# A helical minibinder against an MqsA family antitoxin

The starting design was an 89-residue helical minibinder that laid its first helix across a type II toxin-antitoxin system MqsA family antitoxin from Gammaproteobacteria. Every structure and outcome here was computed, and none was measured.

Target sequence: MKCVICKTGDLQSQTVSVNLERQGALLVVQNVPARVCDSCGERYFEDDVAQQLLDTTQHTLQPGVSLDIRQYQKVA

Starting design: MSEEEREKLEEMILLRQLLNQLMIEMLSLLFSGDDKKYIKIKLKKFKIKKKKIEEYLDELGDEEFKERLEKRFEKIDELYKEVEEKLNN

In silico complex, binder last:
């Protein structure tokens, strides 16, 4: 399946880390399923994955959290 | 289903998933502790990518699909404005 951004690379299924930083705080969601272009590195996320990431970041934005590392967990 | 129809459907799915990545990129920038110069560089790259996606949607010519993506574009635009506000503070 060809990347629609660079139109050269092929999409490869893999897991990625989504990293979010703020003044001395770090939120990391590991093992997020994605498709990644092997030429330009563009990442493609399915709707349920993206929604879960958005939900996670909204709940994690509390003041005072210095480091928050989570694993992506598919909701059944 | 013809080969052309299959290819168009795949492109539509990929475009939707790219919008998901754009939303995540904006969230990453919103929470970033990076200096303002670096954030501005990332916003410039984001705008170029968003424009490429919009041009691709126009080339597909599917107004119903484009309409279904409006909420995603609205969310992306909201996040972009929040990142811009962060830069001005």

Helix 1 ran from the target's N-terminal loop, over the stretch from Glu42 to Phe45, to the target helix bearing Asp47, Ala50 and Leu54. Helices 2 and 3 added flanking contacts. Each design was compared with the parent sequence, the best one up to that point, and all replacements were in the binder.

## The central face

Q21E/I53N/R72F replaced Gln21, which packed against target Arg43 and Phe45, Ile53, which grazed target Ile5, and Arg72, which formed a salt bridge with target Asp47. The design scored far below the parent sequence. No reliable pose emerged, though losing the bridge and placing an acid near target Glu42 were plausible costs.

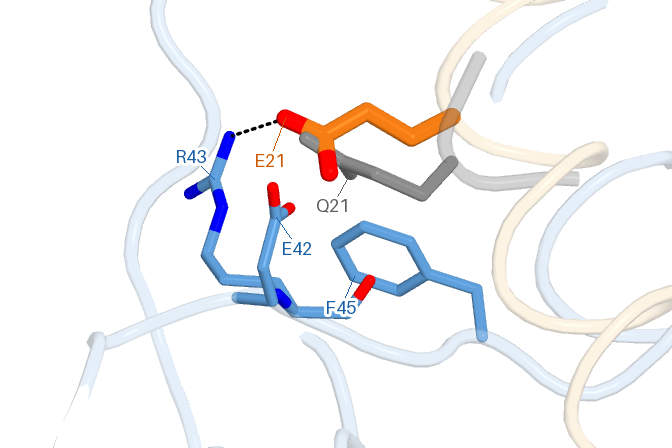
Q21E near target Glu42, Arg43 and Phe45, with the old side chain gray, the new one orange and target residues blue. Here and below, any dashes link polar atoms that lie close in one sampled model; the text counts only contacts that most of the models share.

In I13L/Q17R/F31Y, the original Ile13 brushed target Arg35, Gln17 hydrogen-bonded to that arginine and lay on target Tyr44, Phe45 and Glu46, and Phe31 rested on target Arg22. The modelled interaction got weaker. The binder's placement was uncertain, so repulsion between its Arg17 and target Arg35 was only a guess.

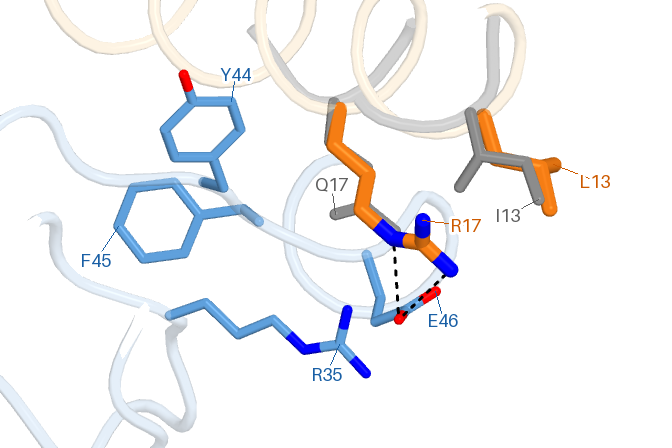
Q17R and I13L with target Arg35, Tyr44, Phe45 and Glu46.

R16Q/I24V/G33P altered Arg16, salt-bridged to target Asp47, Ile24, packed on target Phe45, Ala50 and Leu53, and Gly33, just reaching target Glu21. The calculation disfavored it. Gln16 hydrogen-bonded to Asp47, Val24 kept only Phe45, and Pro33 leaned on Glu21. The lost charge pair and thinner packing may both have contributed.

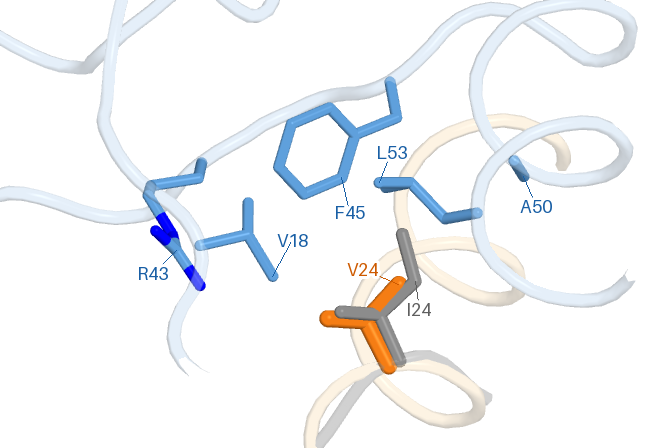
I24V with target Phe45, Ala50 and Leu53.

## The rim

K75R changed a helix 3 lysine with no lasting target contact. It scored level with the parent sequence. The arginine found no steady partner either.

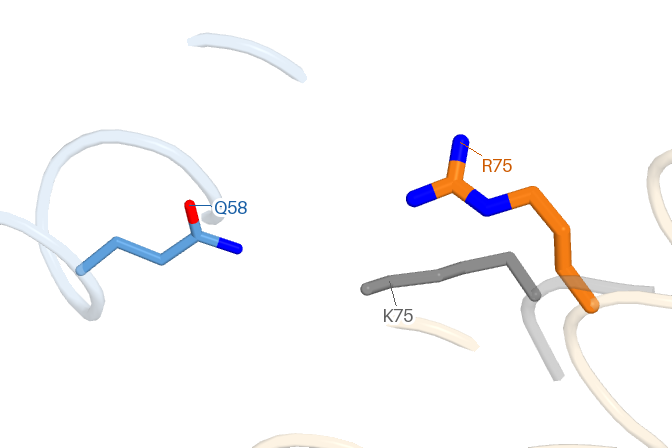
K75R and target Gln58.

D34K reversed the charge of a loop aspartate lying near the similarly charged target Glu21. The modelled interaction was essentially unchanged. Lys34 did form a salt bridge with Glu21, but such pairs are often worth little where water competes for them.

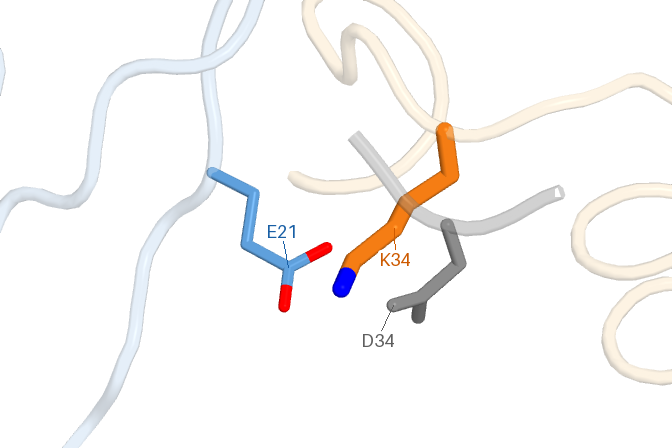
D34K and target Glu21.

## Around target Tyr44 and Phe45

Q17L/K52W/Y56D removed Gln17 from target Arg35 and residues 44–46, Lys52 from its faint contact with target Ile5, and Tyr56 from target Val4 and Lys7. This design was expected to be a much weaker binder. It had no dependable pose, leaving the cause unresolved.

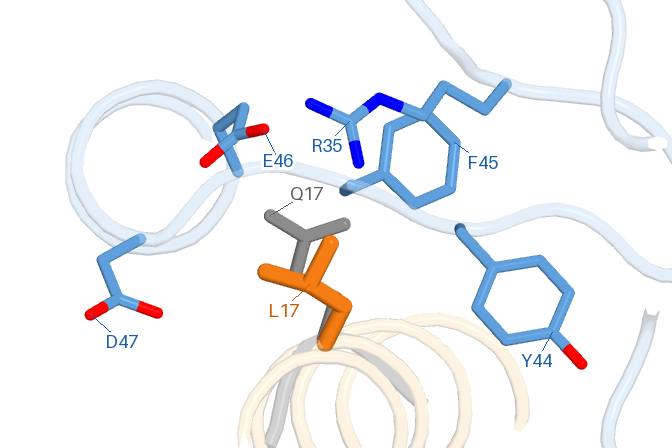
Q17L with target Arg35, Tyr44, Phe45 and Glu46.

Q17F/F31R/K49A changed Gln17 again, along with Phe31 on target Arg22 and Lys49, salt-bridged to target Glu42. It scored below the parent sequence. Phe17 still covered target residues 44–46 and made a backbone hydrogen bond with Phe45, Arg31 bonded to target Thr57, and Ala49 lost contact. Binder Leu18 and Tyr56 also left target Val4, and these losses perhaps outweighed gains elsewhere.

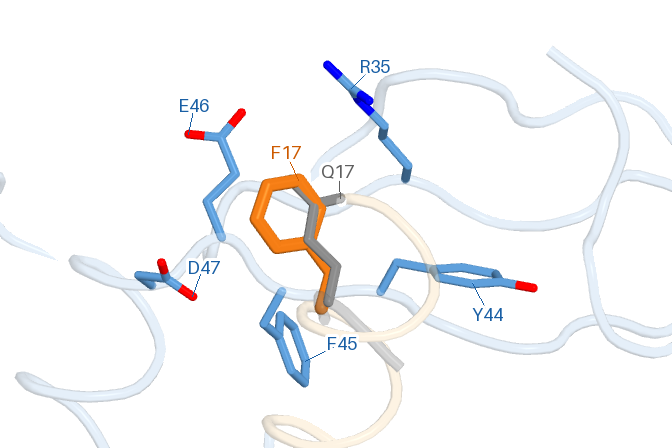
Q17F with target Arg35, Tyr44, Phe45 and Glu46.

M23A shortened a methionine that only skimmed target Leu54. The calculation was indifferent. Ala23 made no steady contact, suggesting that the methionine had added little.

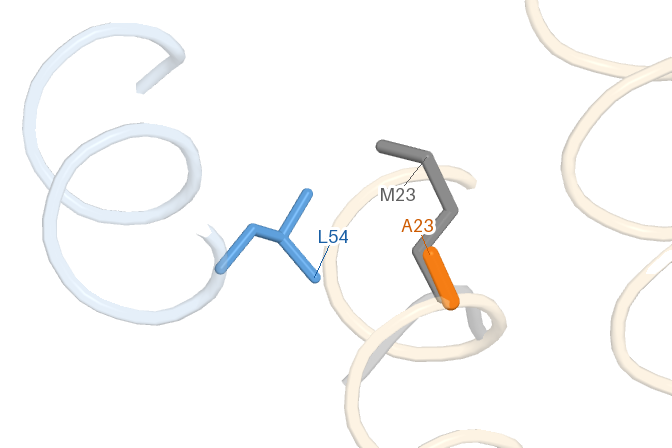
M23A and target Leu54.

I13G/L14A/Q21H replaced Ile13, at the edge of target Arg35, Leu14, packed on target Met1, Val4, Leu11 and Tyr44, and Gln21, on target Arg43 and Phe45. The modelled interaction got stronger, and this became the parent sequence. Gly13 had no steady contact, and Ala14 retained Met1 and Tyr44. His21 kept the old packing and added hydrogen bonds to target Glu42 and the Arg43 backbone, while binder Gln17 gained a backbone bond with Phe45. Smaller side chains may have let the helix settle closer, but no replacement was tested alone.

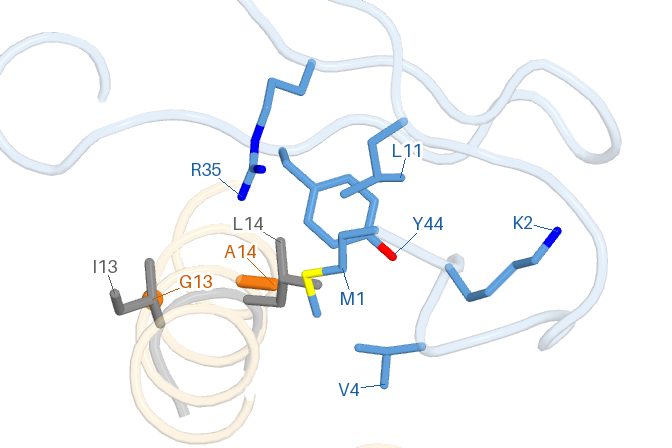
L14A and I13G with target Met1, Val4, Leu11, Arg35 and Tyr44.

I24V, now on its own, trimmed the isoleucine against target Phe45, Ala50 and Leu53. The design was expected to be a weaker binder. Val24 no longer reached Phe45, and binder Lys52 came off target Ile5. Valine, one carbon shorter, probably filled this hydrophobic patch less well.

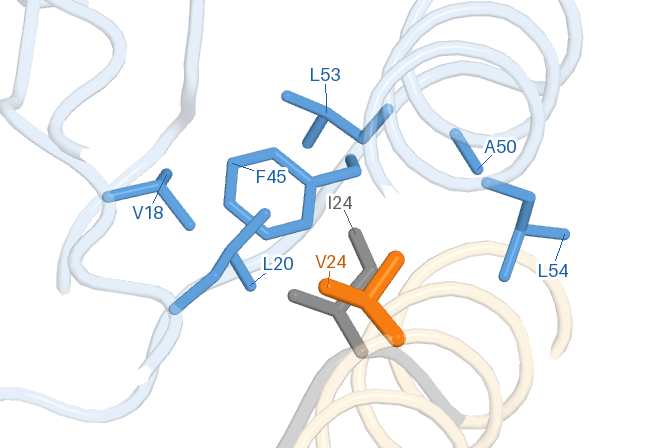
I24V with target Phe45, Ala50, Leu53 and Leu54.

## From the target's N-terminal loop to its helix

K52I replaced a helix 2 lysine that lay against target Ile5 in the parent sequence. The calculation favored it, and it was carried forward. Ile52 packed on both target Val4 and Ile5, a greasy surface likely better matched by a branched hydrocarbon than by a flexible, charged chain.

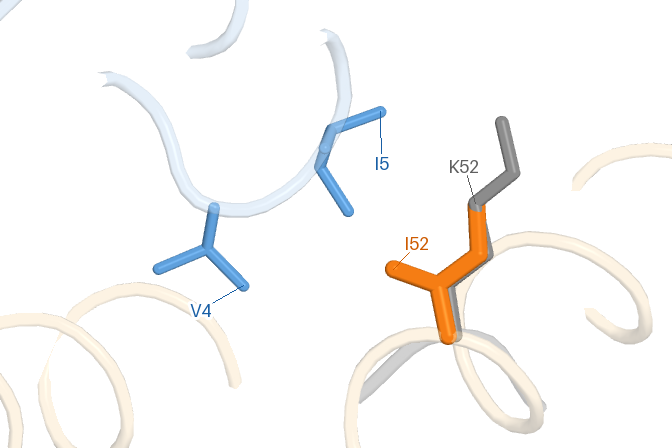
K52I with target Val4 and Ile5.

N20Y replaced an asparagine that hydrogen-bonded to target Asp47 and the Phe45 backbone while touching target Phe45 and Ala50. The modelled interaction got far weaker. Tyr20 packed on target Asp47, Ala50 and Leu54 but made neither bond, and binder Gln17 lost its backbone bond too. The bulky ring probably disturbed a close polar fit.

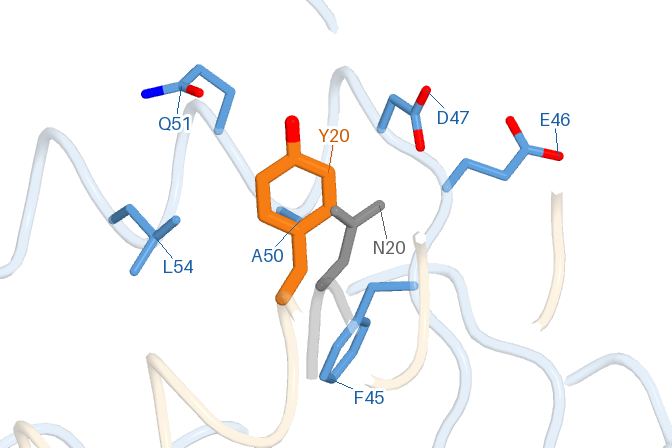
N20Y with target Phe45, Asp47, Ala50 and Leu54.

Q17G removed the side chain bonded to target Arg35 and spread over target residues 44–46. It scored about the same as the parent sequence, which was retained. Gly17 kept only the backbone bond with Phe45, so the side chain appeared dispensable in this setting.

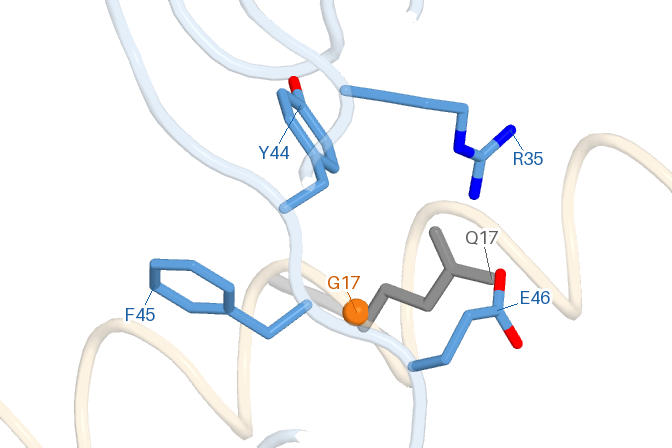
Q17G with target Arg35, Tyr44, Phe45 and Glu46.

## Along helix 1

E11R/I24V/L27K changed Glu11 on target Met1, Ile24 on target Phe45, Ala50, Leu53 and Leu54, and Leu27 on target Leu54 and Thr57. The modelled interaction held steady, and the parent sequence stayed. Arg11 kept Met1, Val24 again lost Phe45, and Lys27 kept only Leu54. The contacts did not explain why valine was tolerated this time.

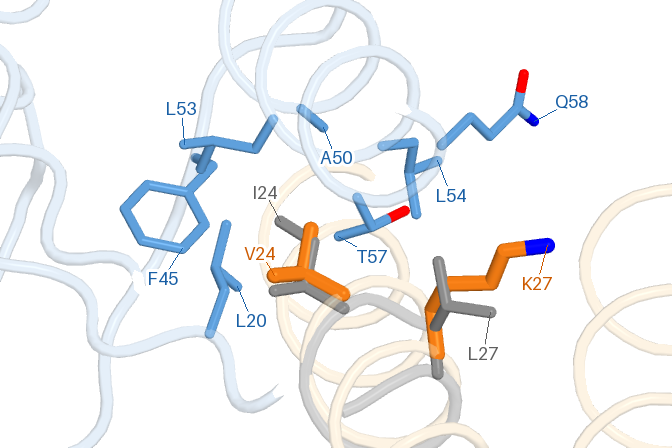
I24V and L27K with target Phe45, Ala50, Leu53, Leu54 and Thr57.

F31E put an acid in place of the ring resting on target Arg22. It scored above the parent sequence and took its place. Glu31 still packed on Arg22 and added a hydrogen bond to the target Gln23 backbone, while binder Ser28 bonded to the target Glu21 backbone. These bonds, perhaps helped by the nearby positive charge, likely outweighed binder Ile52 slipping off target Val4.

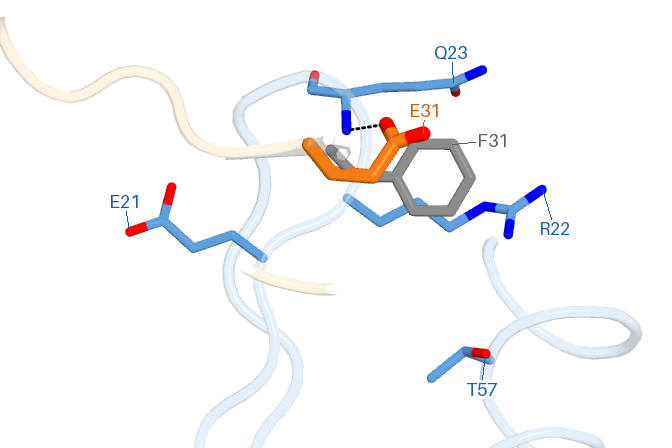
F31E with target Glu21, Arg22 and Gln23.

Q17G was tried on this parent sequence, where Gln17 hydrogen-bonded to both target Arg35 and Glu46 and covered target residues 44–46. The calculation showed no real preference, and glutamine stayed. Gly17 preserved the backbone bond with Phe45 and binder Ile52 regained target Val4, again suggesting that the side chain mattered little.

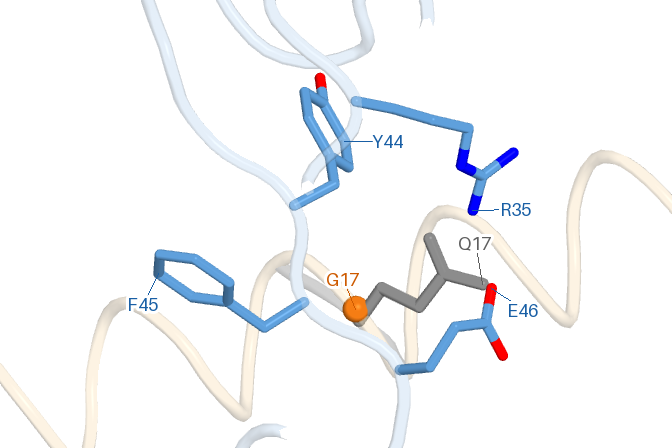
Q17G with target Arg35, Tyr44, Phe45 and Glu46.

## The whole interface

The best design carried I13G/L14A/Q21H/F31E/K52I. It had a confidently modelled interface and was expected to be a far stronger binder than the starting design.

Final design: MSEEEREKLEEMGALRQLLNHLMIEMLSLLESGDDKKYIKIKLKKFKIKKKIIEEYLDELGDEEFKERLEKRFEKIDELYKEVEEKLNN

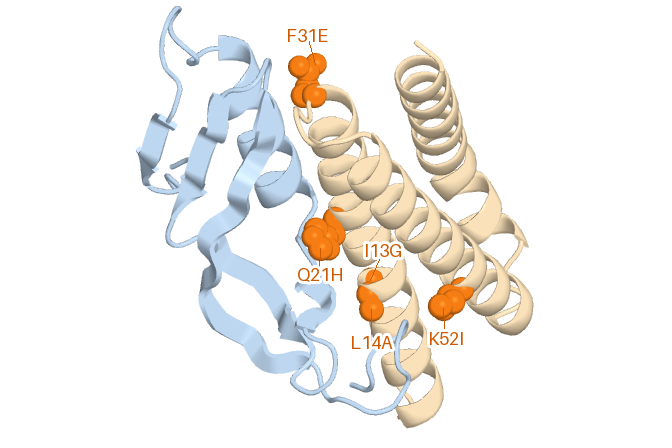
The final complex, with the target pale blue, the binder pale orange and side chains that differ from the start as orange spheres.

The predictions favored a helix hydrogen-bonded to the target's exposed backbone, with Asn20 at target Phe45 and Asp47, and Glu31 at target Arg22 and Gln23. His21 at target Glu42 and Arg43 and small residues at binder positions 13 and 14 were favored as a group. Hydrophobic contact suited two patches, with binder Ile24 by target Phe45, Ala50 and Leu53, and binder Ile52 by target Val4 and Ile5.

Binder Arg16, Lys49 and Arg72 paired with the target's acids, and each was removed only in disfavored combinations. Position 17 seemed to need its backbone more than its side chain, and the replacements at 23, 34 and 75 made little difference. The calculations argued against shortening Ile24 on its own and, most strongly among single replacements, against a bulky ring at binder position 20.